# Nanobody design review: a nuclear transport factor 2 family protein

The target is a nuclear transport factor 2 family protein from the Terrabacteria group.

Target sequence: MGSRSEDVDAVTEVATEYFQAWFAGDGDRMRAVLHPALAKRTRAAPGTHSLALHEDPVETLVADTAGGEGTGFVPWQEVTVLDVVRDIATVKVHSEPFDEYLHLARFADGWLIVNALYLTAE

Starting nanobody, numbered sequentially along its chain: QVQLQESGGGLVQAGGSLRLSCVASGRTSDPRGMVWFRQAPGKERKFVAAIVNEQILYAESVKGRFTISRDNAKNTVHLQMNSLKPEDTAVYYCHSFGRRDYESYWGKGTQVTVSS

A model of the two together, with the target as the first chain:
Amino acid sequence: MGSRSEDVDAVTEVATEYFQAWFAGDGDRMRAVLHPALAKRTRAAPGTHSLALHEDPVETLVADTAGGEGTGFVPWQEVTVLDVVRDIATVKVHSEPFDEYLHLARFADGWLIVNALYLTAE
Amino acid sequence: QVQLQESGGGLVQAGGSLRLSCVASGRTSDPRGMVWFRQAPGKERKFVAAIVNEQILYAESVKGRFTISRDNAKNTVHLQMNSLKPEDTAVYYCHSFGRRDYESYWGKGTQVTVSS
């Protein structure tokens, strides 16, 4: 179990790599920071009465990344670790195209992203 | 409301230099980021260089040749382009985004043509 300062650094690195992989169009780097059972989602129809969610499972996100969907944006993000409690963490990431709230968990080989809830920038 | 106007494009021979400027006007916001993008014919718009807060970022293809700078007194961003290559030929767009989430503005673009 690392110190809180070490854990904050580790989750910051994972969240940074998550966005940098997207911007680079690097599907292998993207896969490396995600839990296989990732729950990534956003509202499908914001501004309406719909409760529908759009979901991005790992394979979709990795394929979209490798397809270059992120390569046209400023490769910049701002990471804020909101909390770390033993082996789980909550992180906020702001970038030009997205605002995301991430949940990370520590596993034997390091921290992985297990949930993401995001907004697209207008 | 912010309006962005690019200038400084033109025709130049390979190895030459150009300096682009982007002037922001209108009711002030304090933009978080000022960015240059370019779009070659038939291609997607691609990131070139940015100043976001105080961080400067470059696309790998222009690193070492292009320099972005900001003149806050005139709300102006410059892109000094040296050692130009034919593959730098594109319309160059100025883009800004603010500290408020919804403020995103684009200029109309300025053509840069680099002849071999």
């Amino acid at each position: 179990m690392g110190s809180r300062s070490e854990d904050v650094d580790a989750v910051t690195e994972v969240a940074t790599e998550y966005f940098q992989a997207w911007f680079a169009g690097d599907g292998d780097r993207m896969r490396a920071v995600l839990h296989p059972a990732l729950a990534k989602r956003t509202r499908a129809a914001p501004g309406t009465h719909s409760l529908a969610l759009h979901e991005d499972p790992v394979e979709t996100l990795v394929a979209d990344t490798a397809g270059g969907e992120g390569t046209g944006f400023v490769p910049w993000q701002e990471v804020t670790v909101l909390d770390v409690v033993r082996d789980i963490a909550t992180v906020k990431v702001h970038s030009e195209p997205f605002d995301e709230y991430l949940h990370l968990a520590r596993f034997a080989d390091g921290w992985l992203i297990v949930n993401a809830l995001y907004l697209t920038a207008e | 409301q912010v309006q962005l106007q690019e200038s400084g494009g033109g025709l130049v021979q390979a190895g030459g230099s150009l300096r682009l400027s982007c002037v922001a006007s209108g009711r002030t916001s304090d933009p978080r980021g000022m960015v240059w993008f370019r779009q070659a014919p038939g291609k997607e718009r691609k990131f070139v260089a940015a100043i976001v807060n105080e961080q400067i970022l470059y696309a790998e293809s222009v690193k070492g040749r292009f320099t972005i700078s900001r003149d806050n007194a005139k709300n102006t961003v410059h892109l000094q382009m040296n050692s130009l290559k034919p593959e730098d030929t594109a319309v160059y767009y100025c883009h800004s985004f603010g500290r408020r989430d919804y403020e995103s503005y684009w200029g109309k673009g300025t053509q840069v043509t680099v002849s071999s």

Every structure and binding outcome here is a computer model's prediction, not a measurement.

## CDR1 and CDR2 beside target Val74 to Trp76

The first mutant, Ser29→Phe + Gly33→Arg in the binder's CDR1, is predicted to be deleterious. Neither original residue keeps a contact with the target, and the mutant cannot be placed reliably, so the contacts offer no explanation. Both mutations add bulk and might disturb the loop's shape. The starting design remains the parent, the design on which the next mutant is built.

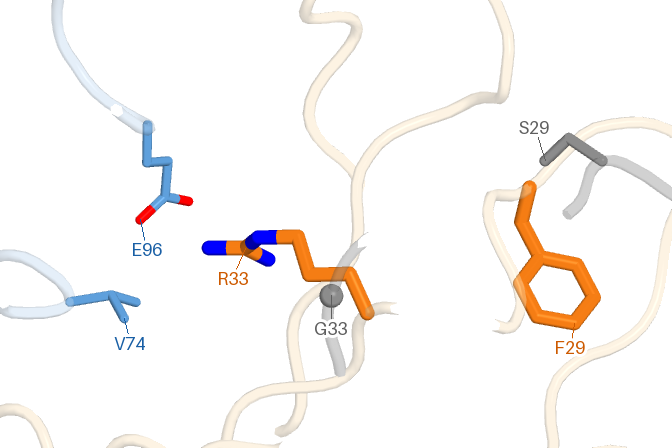
Ser29→Phe + Gly33→Arg is overlaid on the parent's pose, with old side chains in gray, new ones in orange and target Val74 and Glu96 in blue. These views use one predicted model apiece and draw its polar contacts as dashes; the discussion ignores those that don't recur across predictions.

Leu57→Phe in CDR2 is predicted to be beneficial, and this mutant becomes the parent. Leucine rests against target Pro75 and Trp76, while phenylalanine keeps both and also reaches Val74. Elsewhere, binder Phe37 now meets target Glu96, and binder Ala50 meets target Val74. The broader, flat ring probably covers this nonpolar stretch more completely and lets its neighbors settle closer.

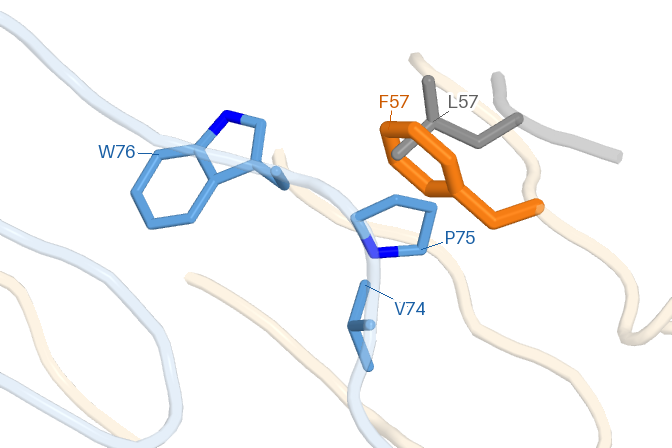
Leu57→Phe is shown with target Val74, Pro75 and Trp76.

## CDR3 and the backbone near target His94

For Ser104→Gly in CDR3, the prediction is neutral, and the parent keeps its serine. Neither residue has a lasting contact with the target, so removing the small polar side chain appears to cost nothing.

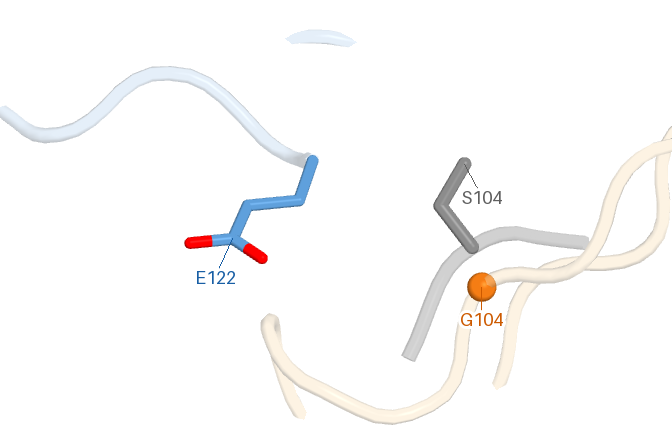
Ser104→Gly is shown with target Glu122.

Gly98→Asp, also in CDR3, is predicted to be strongly deleterious. The parent's glycine forms a backbone hydrogen bond to target His94, whereas the mutant has no dependable bound arrangement. Glycine fits tight spaces and adopts backbone angles that other residues resist, and either property could matter here.

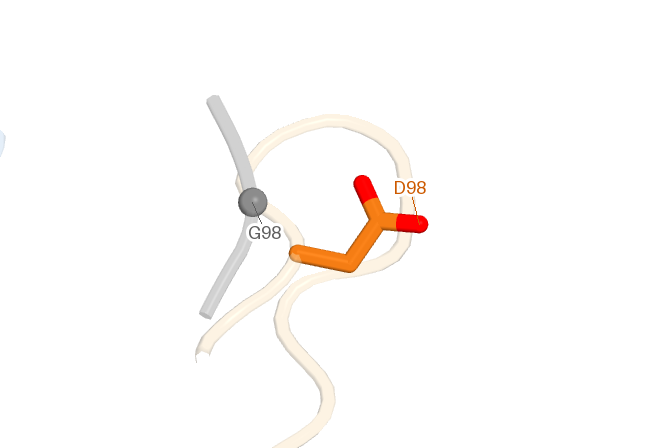
Gly98→Asp is overlaid on the parent's pose, with no target residue near enough to draw.

The double mutant Asn53→Tyr + Gly98→Asp is likewise predicted to be strongly deleterious. In the parent, CDR2's Asn53 only grazes target Trp76, and Gly98 makes its bond to target His94. The model cannot settle the mutant on the target. Because Asp98 alone is enough for a large loss, this says little about tyrosine at 53.

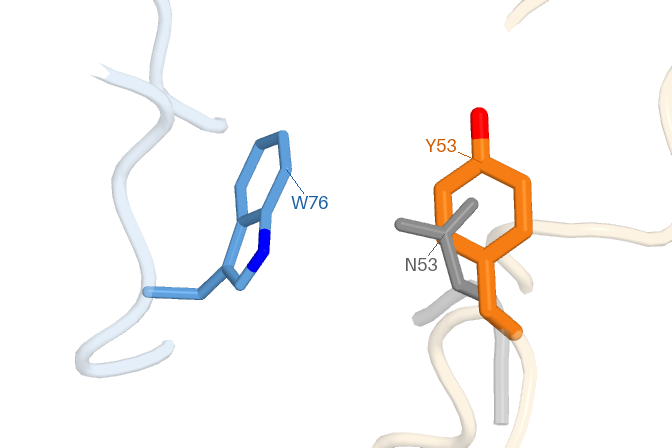
Asn53→Tyr is overlaid on the parent's pose beside target Trp76.

## Side chains around target Trp76

Arg32→Asn + Val52→Met is predicted to be strongly deleterious. It removes a salt bridge between binder Arg32 and target Glu78, and replaces the compact CDR2 valine lying against target Trp76 with a longer, flexible chain. No reliable complex emerges, and the effects of the two mutations cannot be separated.

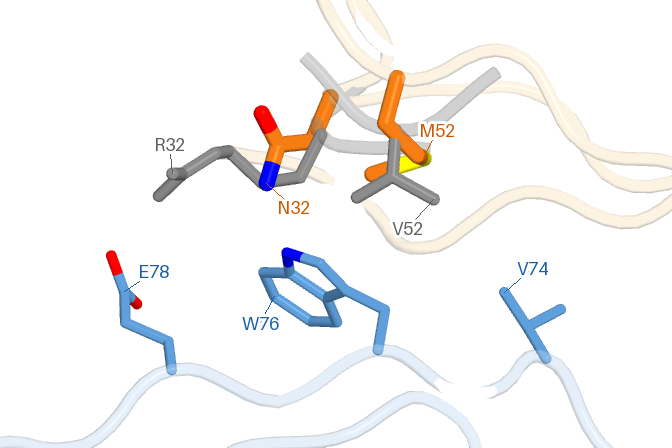
Arg32→Asn + Val52→Met is overlaid on the parent's pose with target Val74, Trp76 and Glu78.

A strongly deleterious effect is also predicted for Gln55→Val + Phe57→Val in CDR2. The parent's Gln55 merely brushes target Trp76, but Phe57 spans target Val74, Pro75 and Trp76. The mutant's placement is uncertain. A short valine probably cannot cover what the ring covers, although the mutation at 55 may contribute.

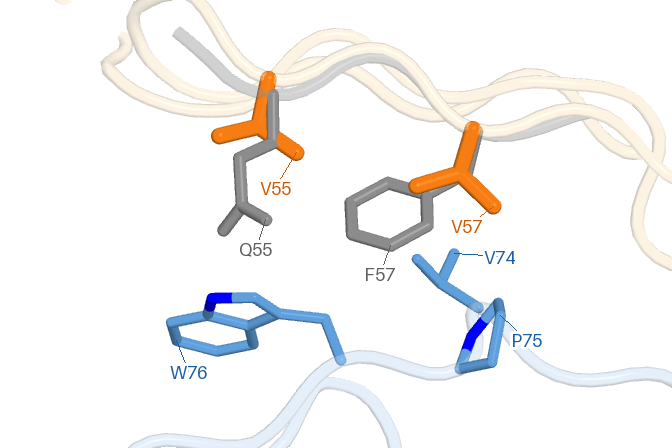
Gln55→Val + Phe57→Val is overlaid on the parent's pose with target Val74, Pro75 and Trp76.

Val52→Ile is predicted to be deleterious. Isoleucine retains valine's contact with target Trp76 and adds one with target Val74, but binder Val35 loses its own contact with Val74. The extra carbon seems to displace a neighbor from a snug patch, so a new contact need not be a net gain.

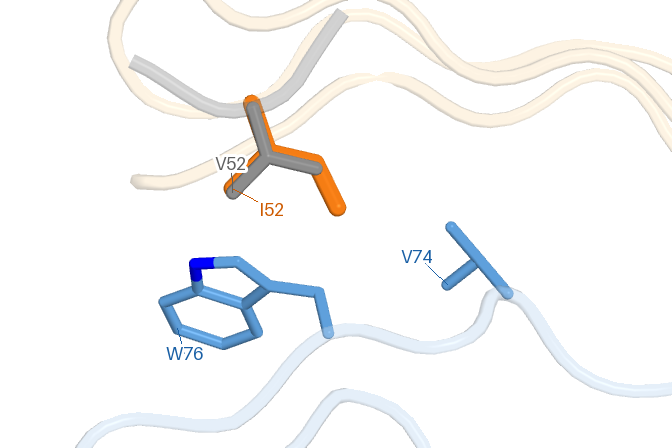
Val52→Ile is shown with target Val74 and Trp76.

With Phe57→Trp, the prediction is strongly deleterious. Phenylalanine's fit over target Val74, Pro75 and Trp76 gives way to a complex the model cannot define with confidence. Tryptophan is also aromatic, but its double ring is probably too large or awkwardly shaped for this spot. The parent still carries only Leu57→Phe.

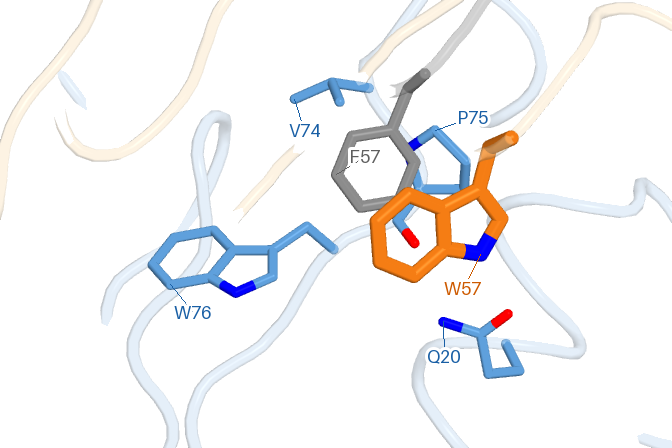
Phe57→Trp is shown with target Gln20, Val74, Pro75 and Trp76.

## CDR3 and the target's C-terminal end

Asp101→Asn + Ser104→His is predicted to be beneficial, and both mutations pass into the new parent. Neither old residue holds a steady contact. Binder Asn101 now hydrogen bonds to the backbone of target Thr120, and its own backbone bonds to that of target Glu122, while binder His104 lies against target Ala121. In the starting design Asp101 sits close to target Asp99, so a neutral amide may ease the approach to an acidic surface while supplying a hydrogen bond donor. This mutant alone cannot divide the credit.

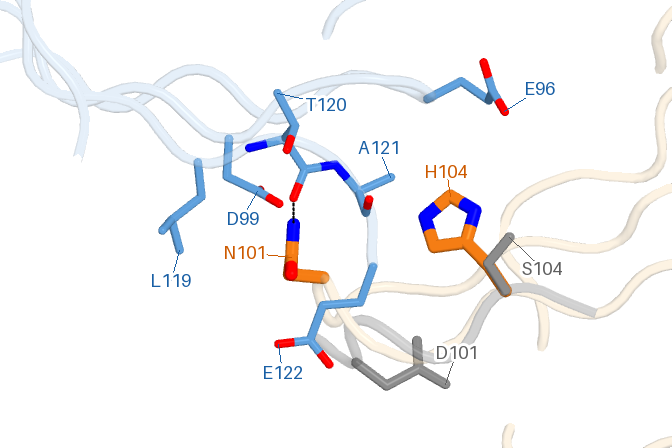
Asp101→Asn + Ser104→His is shown with the old binder overlaid on the new pose, near target Glu96, Asp99 and Leu119 through Glu122.

Ala50→Met + Asn101→Asp is predicted to be strongly deleterious. In the parent, CDR2's small Ala50 touches target Val74, and Asn101 bonds to target Thr120 and Glu122. The mutant yields no trustworthy pose. Methionine may crowd the nonpolar patch, and aspartate restores a negative charge, so either or both could be responsible.

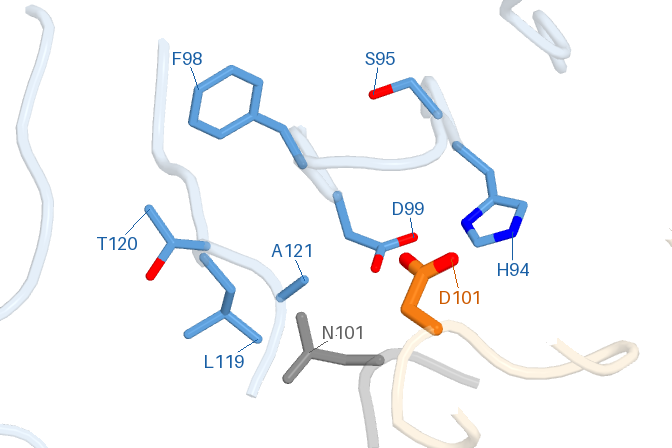
Asn101→Asp is overlaid on the parent's pose among target residues including His94, Asp99, Leu119 and Thr120.

The neighboring mutation Tyr102→Arg is predicted to be neutral and is not carried forward. Tyrosine makes only glancing contact with target Glu122, and arginine makes no persistent contact at all. Placing a positive charge near an acidic residue does not by itself produce a salt bridge.

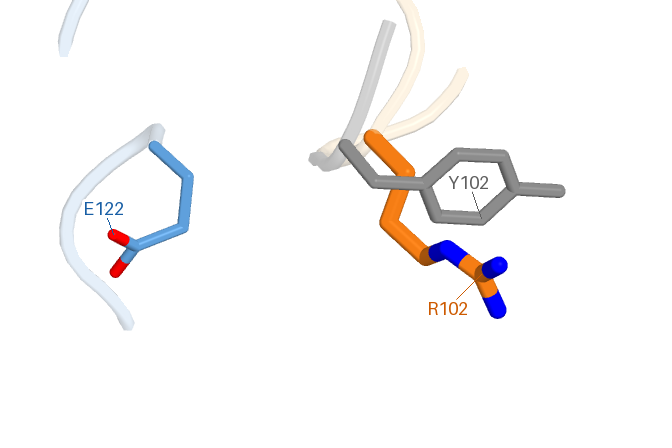
Tyr102→Arg is shown with target Glu122.

## Between target Trp76, Glu78, His94 and Glu96

Gly98→Asn is predicted to be strongly deleterious. The parent has its backbone bond to target His94, but the mutant cannot be positioned with any certainty. Since uncharged asparagine suffers as aspartate does, charge alone is an unlikely cause. The loop more plausibly depends on glycine's small size or backbone freedom.

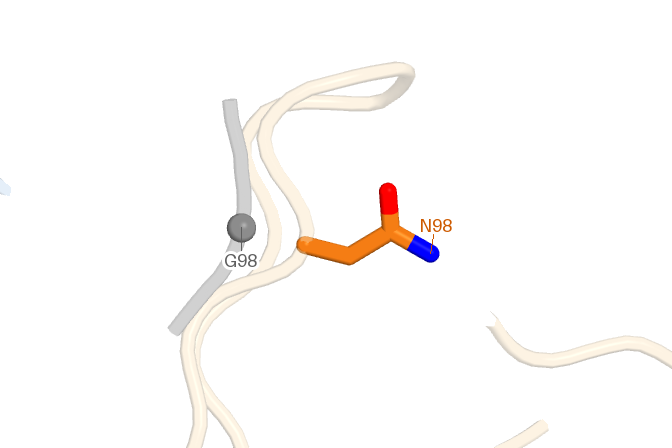
Gly98→Asn is overlaid on the parent's pose, with no target residue within drawing range.

For Ala50→Val + Phe97→Met, the predicted effect is strongly deleterious. Binder Ala50 sits on target Val74, and CDR3's Phe97 lies against target Trp76 and Glu96. The mutant gives no credible arrangement to compare. Added branching at 50 and loss of the flat ring at 97 are both plausible causes, and neither is tested alone.

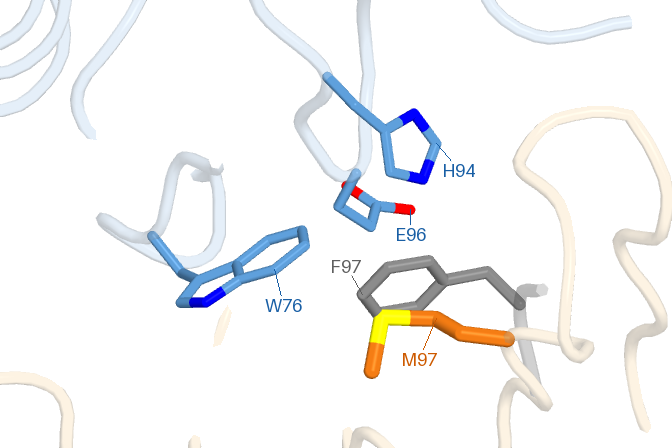
Phe97→Met is overlaid on the parent's pose with target Trp76, His94 and Glu96.

The charge reversal Arg32→Glu is predicted to be neutral, so the parent keeps arginine. The salt bridge to target Glu78 becomes a close approach of like charges, and binder Gly98 loses its bond to target His94. In exchange, Glu32 leans on target Trp76 and makes its own hydrogen bond to His94. These changes may offset one another, or the salt bridge may be worth little.

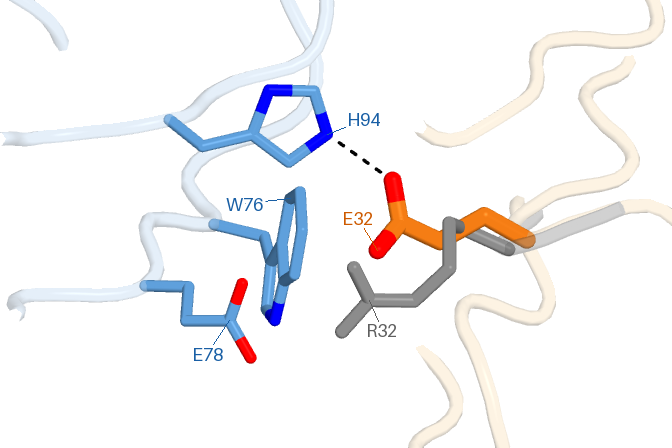
Arg32→Glu is shown with target Trp76, Glu78 and His94.

Val35→Trp + Phe97→Lys is predicted to be strongly deleterious. The parent's Val35 contacts target Val74 and its Phe97 contacts target Trp76 and Glu96, while the mutant finds no convincing fit. Tryptophan may overfill the space at 35. Lysine could in principle pair with Glu96, but it gives up the aromatic surface facing Trp76. The loss cannot be assigned to either one.

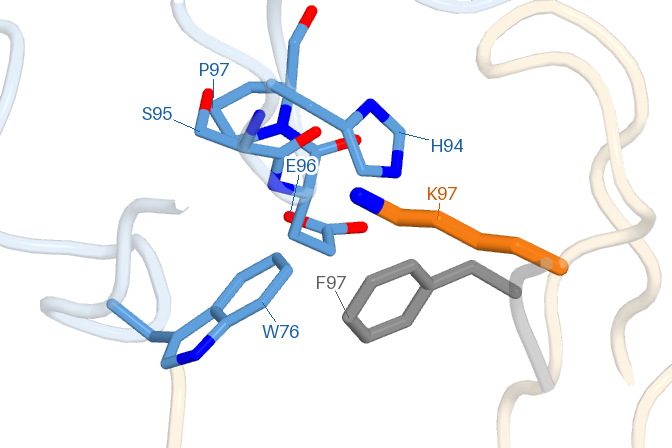
Phe97→Lys is overlaid on the parent's pose with target Trp76 and His94 through Pro97.

## The surfaces near target Trp76 and Asp99

The double reversion Phe57→Leu + Asn101→Asp is predicted to be deleterious. Leucine only skims target Val74, Pro75 and Trp76, where phenylalanine sits firmly. Aspartate trades the hydrogen bonds to target Thr120 and Glu122 for faint contacts with target Asp99, Leu119 and Ala121. The binder's framework residue Phe47 also loses its packing against target Gly72. Both patches appear to loosen, and the parent is unchanged.

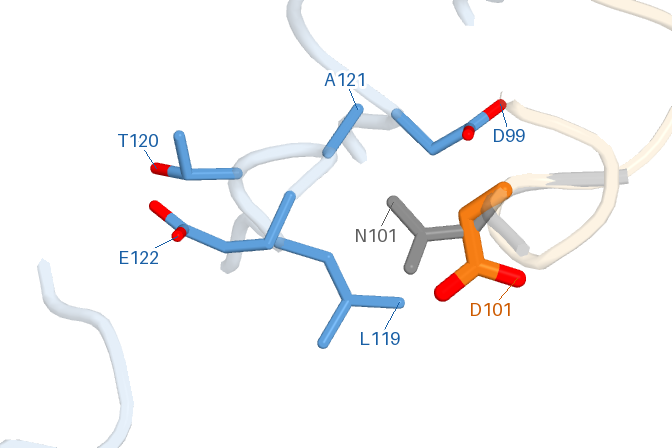
Asn101→Asp is shown with target Asp99 and Leu119 through Glu122.

Arg32→Gly is predicted to be beneficial and joins the parent. The salt bridge to target Glu78 disappears, and glycine makes no stable contact of its own, but neighboring binder Pro31 now rests on target Trp76. Removing the side chain may give CDR1 the room or flexibility to bring the proline ring onto the tryptophan. Together with the neutral glutamate mutant, this suggests that the salt bridge is dispensable.

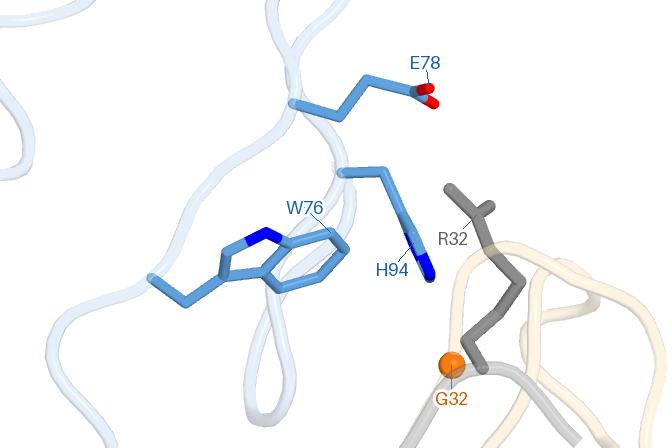
Arg32→Gly is shown with target Trp76, Glu78 and His94.

On its own, Asn101→Asp is predicted to be strongly deleterious, and asparagine stays. In this parent, Asn101 hydrogen bonds to target Asp99 and the backbone of target Thr120, and packs against target Leu119. Aspartate holds none of these contacts. Binder Tyr102 gains contacts with target His94 and Asp99, but binder Pro31 leaves target Trp76. Asparagine and aspartate are almost the same size, so the likely cause is chemical: a carboxylate cannot donate hydrogen bonds as the amide does, and it would repel Asp99.

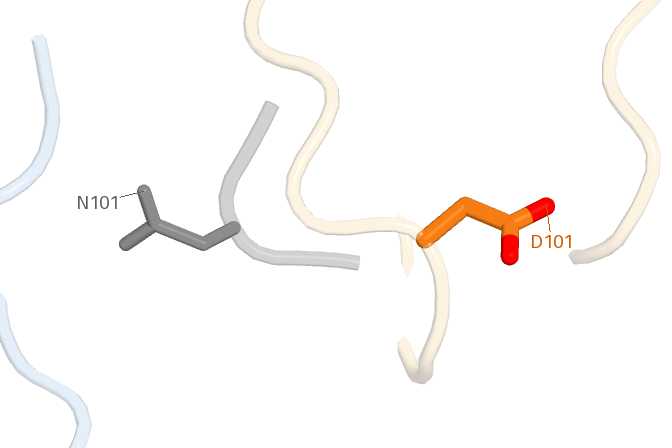
Asn101→Asp is shown with the old binder overlaid on the new pose and no target residue close enough to draw.

## The whole interface

The best design carries Arg32→Gly + Leu57→Phe + Asp101→Asn + Ser104→His. It is predicted to be far better than the starting nanobody, and its interface is modelled with confidence.

Final sequence: QVQLQESGGGLVQAGGSLRLSCVASGRTSDPGGMVWFRQAPGKERKFVAAIVNEQIFYAESVKGRFTISRDNAKNTVHLQMNSLKPEDTAVYYCHSFGRRNYEHYWGKGTQVTVSS

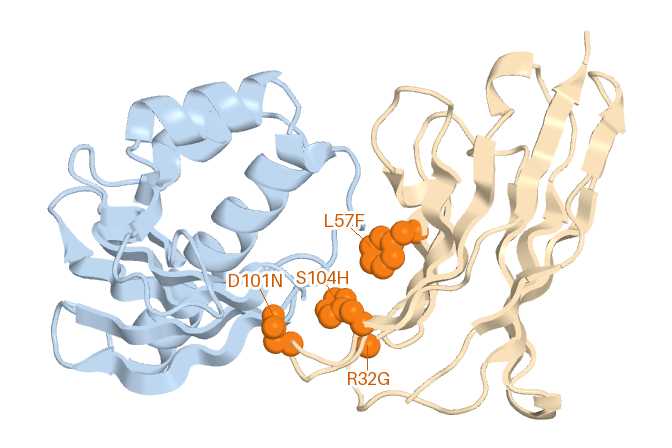
The whole final complex shows the target in pale blue and the binder in pale orange, with side chains that differ from the start as orange spheres.

The predictions favor a closely fitted nonpolar surface over the target loop from Gly72 to Trp76. Binder Val35 and Ala50 meet target Val74, binder Pro31, Val52 and Phe97 meet target Trp76, and binder Phe57 spans both along with Pro75. Phenylalanine is the preferred size at 57, ahead of leucine and tryptophan, and valine is preferred to isoleucine at 52. Glycine is favored at 32, apparently because it lets Pro31 reach the target. The framework takes part as well: binder Phe47 covers target Gly72 through Pro75 and makes a backbone bond to Gly72, which binder Lys46 also touches. Target Glu96 meets binder Phe37, Phe97 and a hydrogen-bonding His95. Positions 31, 37, 46, 47 and 95 are never mutated, so their roles rest on modelled contacts alone.

In CDR3, the predictions favor glycine at 98, with its backbone bond to target His94, and a neutral hydrogen bond donor, asparagine, at 101 facing target Asp99 and Thr120. Histidine at 104 adds packing against target Ala121, though its separate value is untested. They argue against a negative charge at 101, aspartate or asparagine at 98, and anything bulkier than Val52 or Phe57. Enlarging Val35 or Ala50 and replacing Phe97 also look unfavorable, although that evidence comes only from double mutants.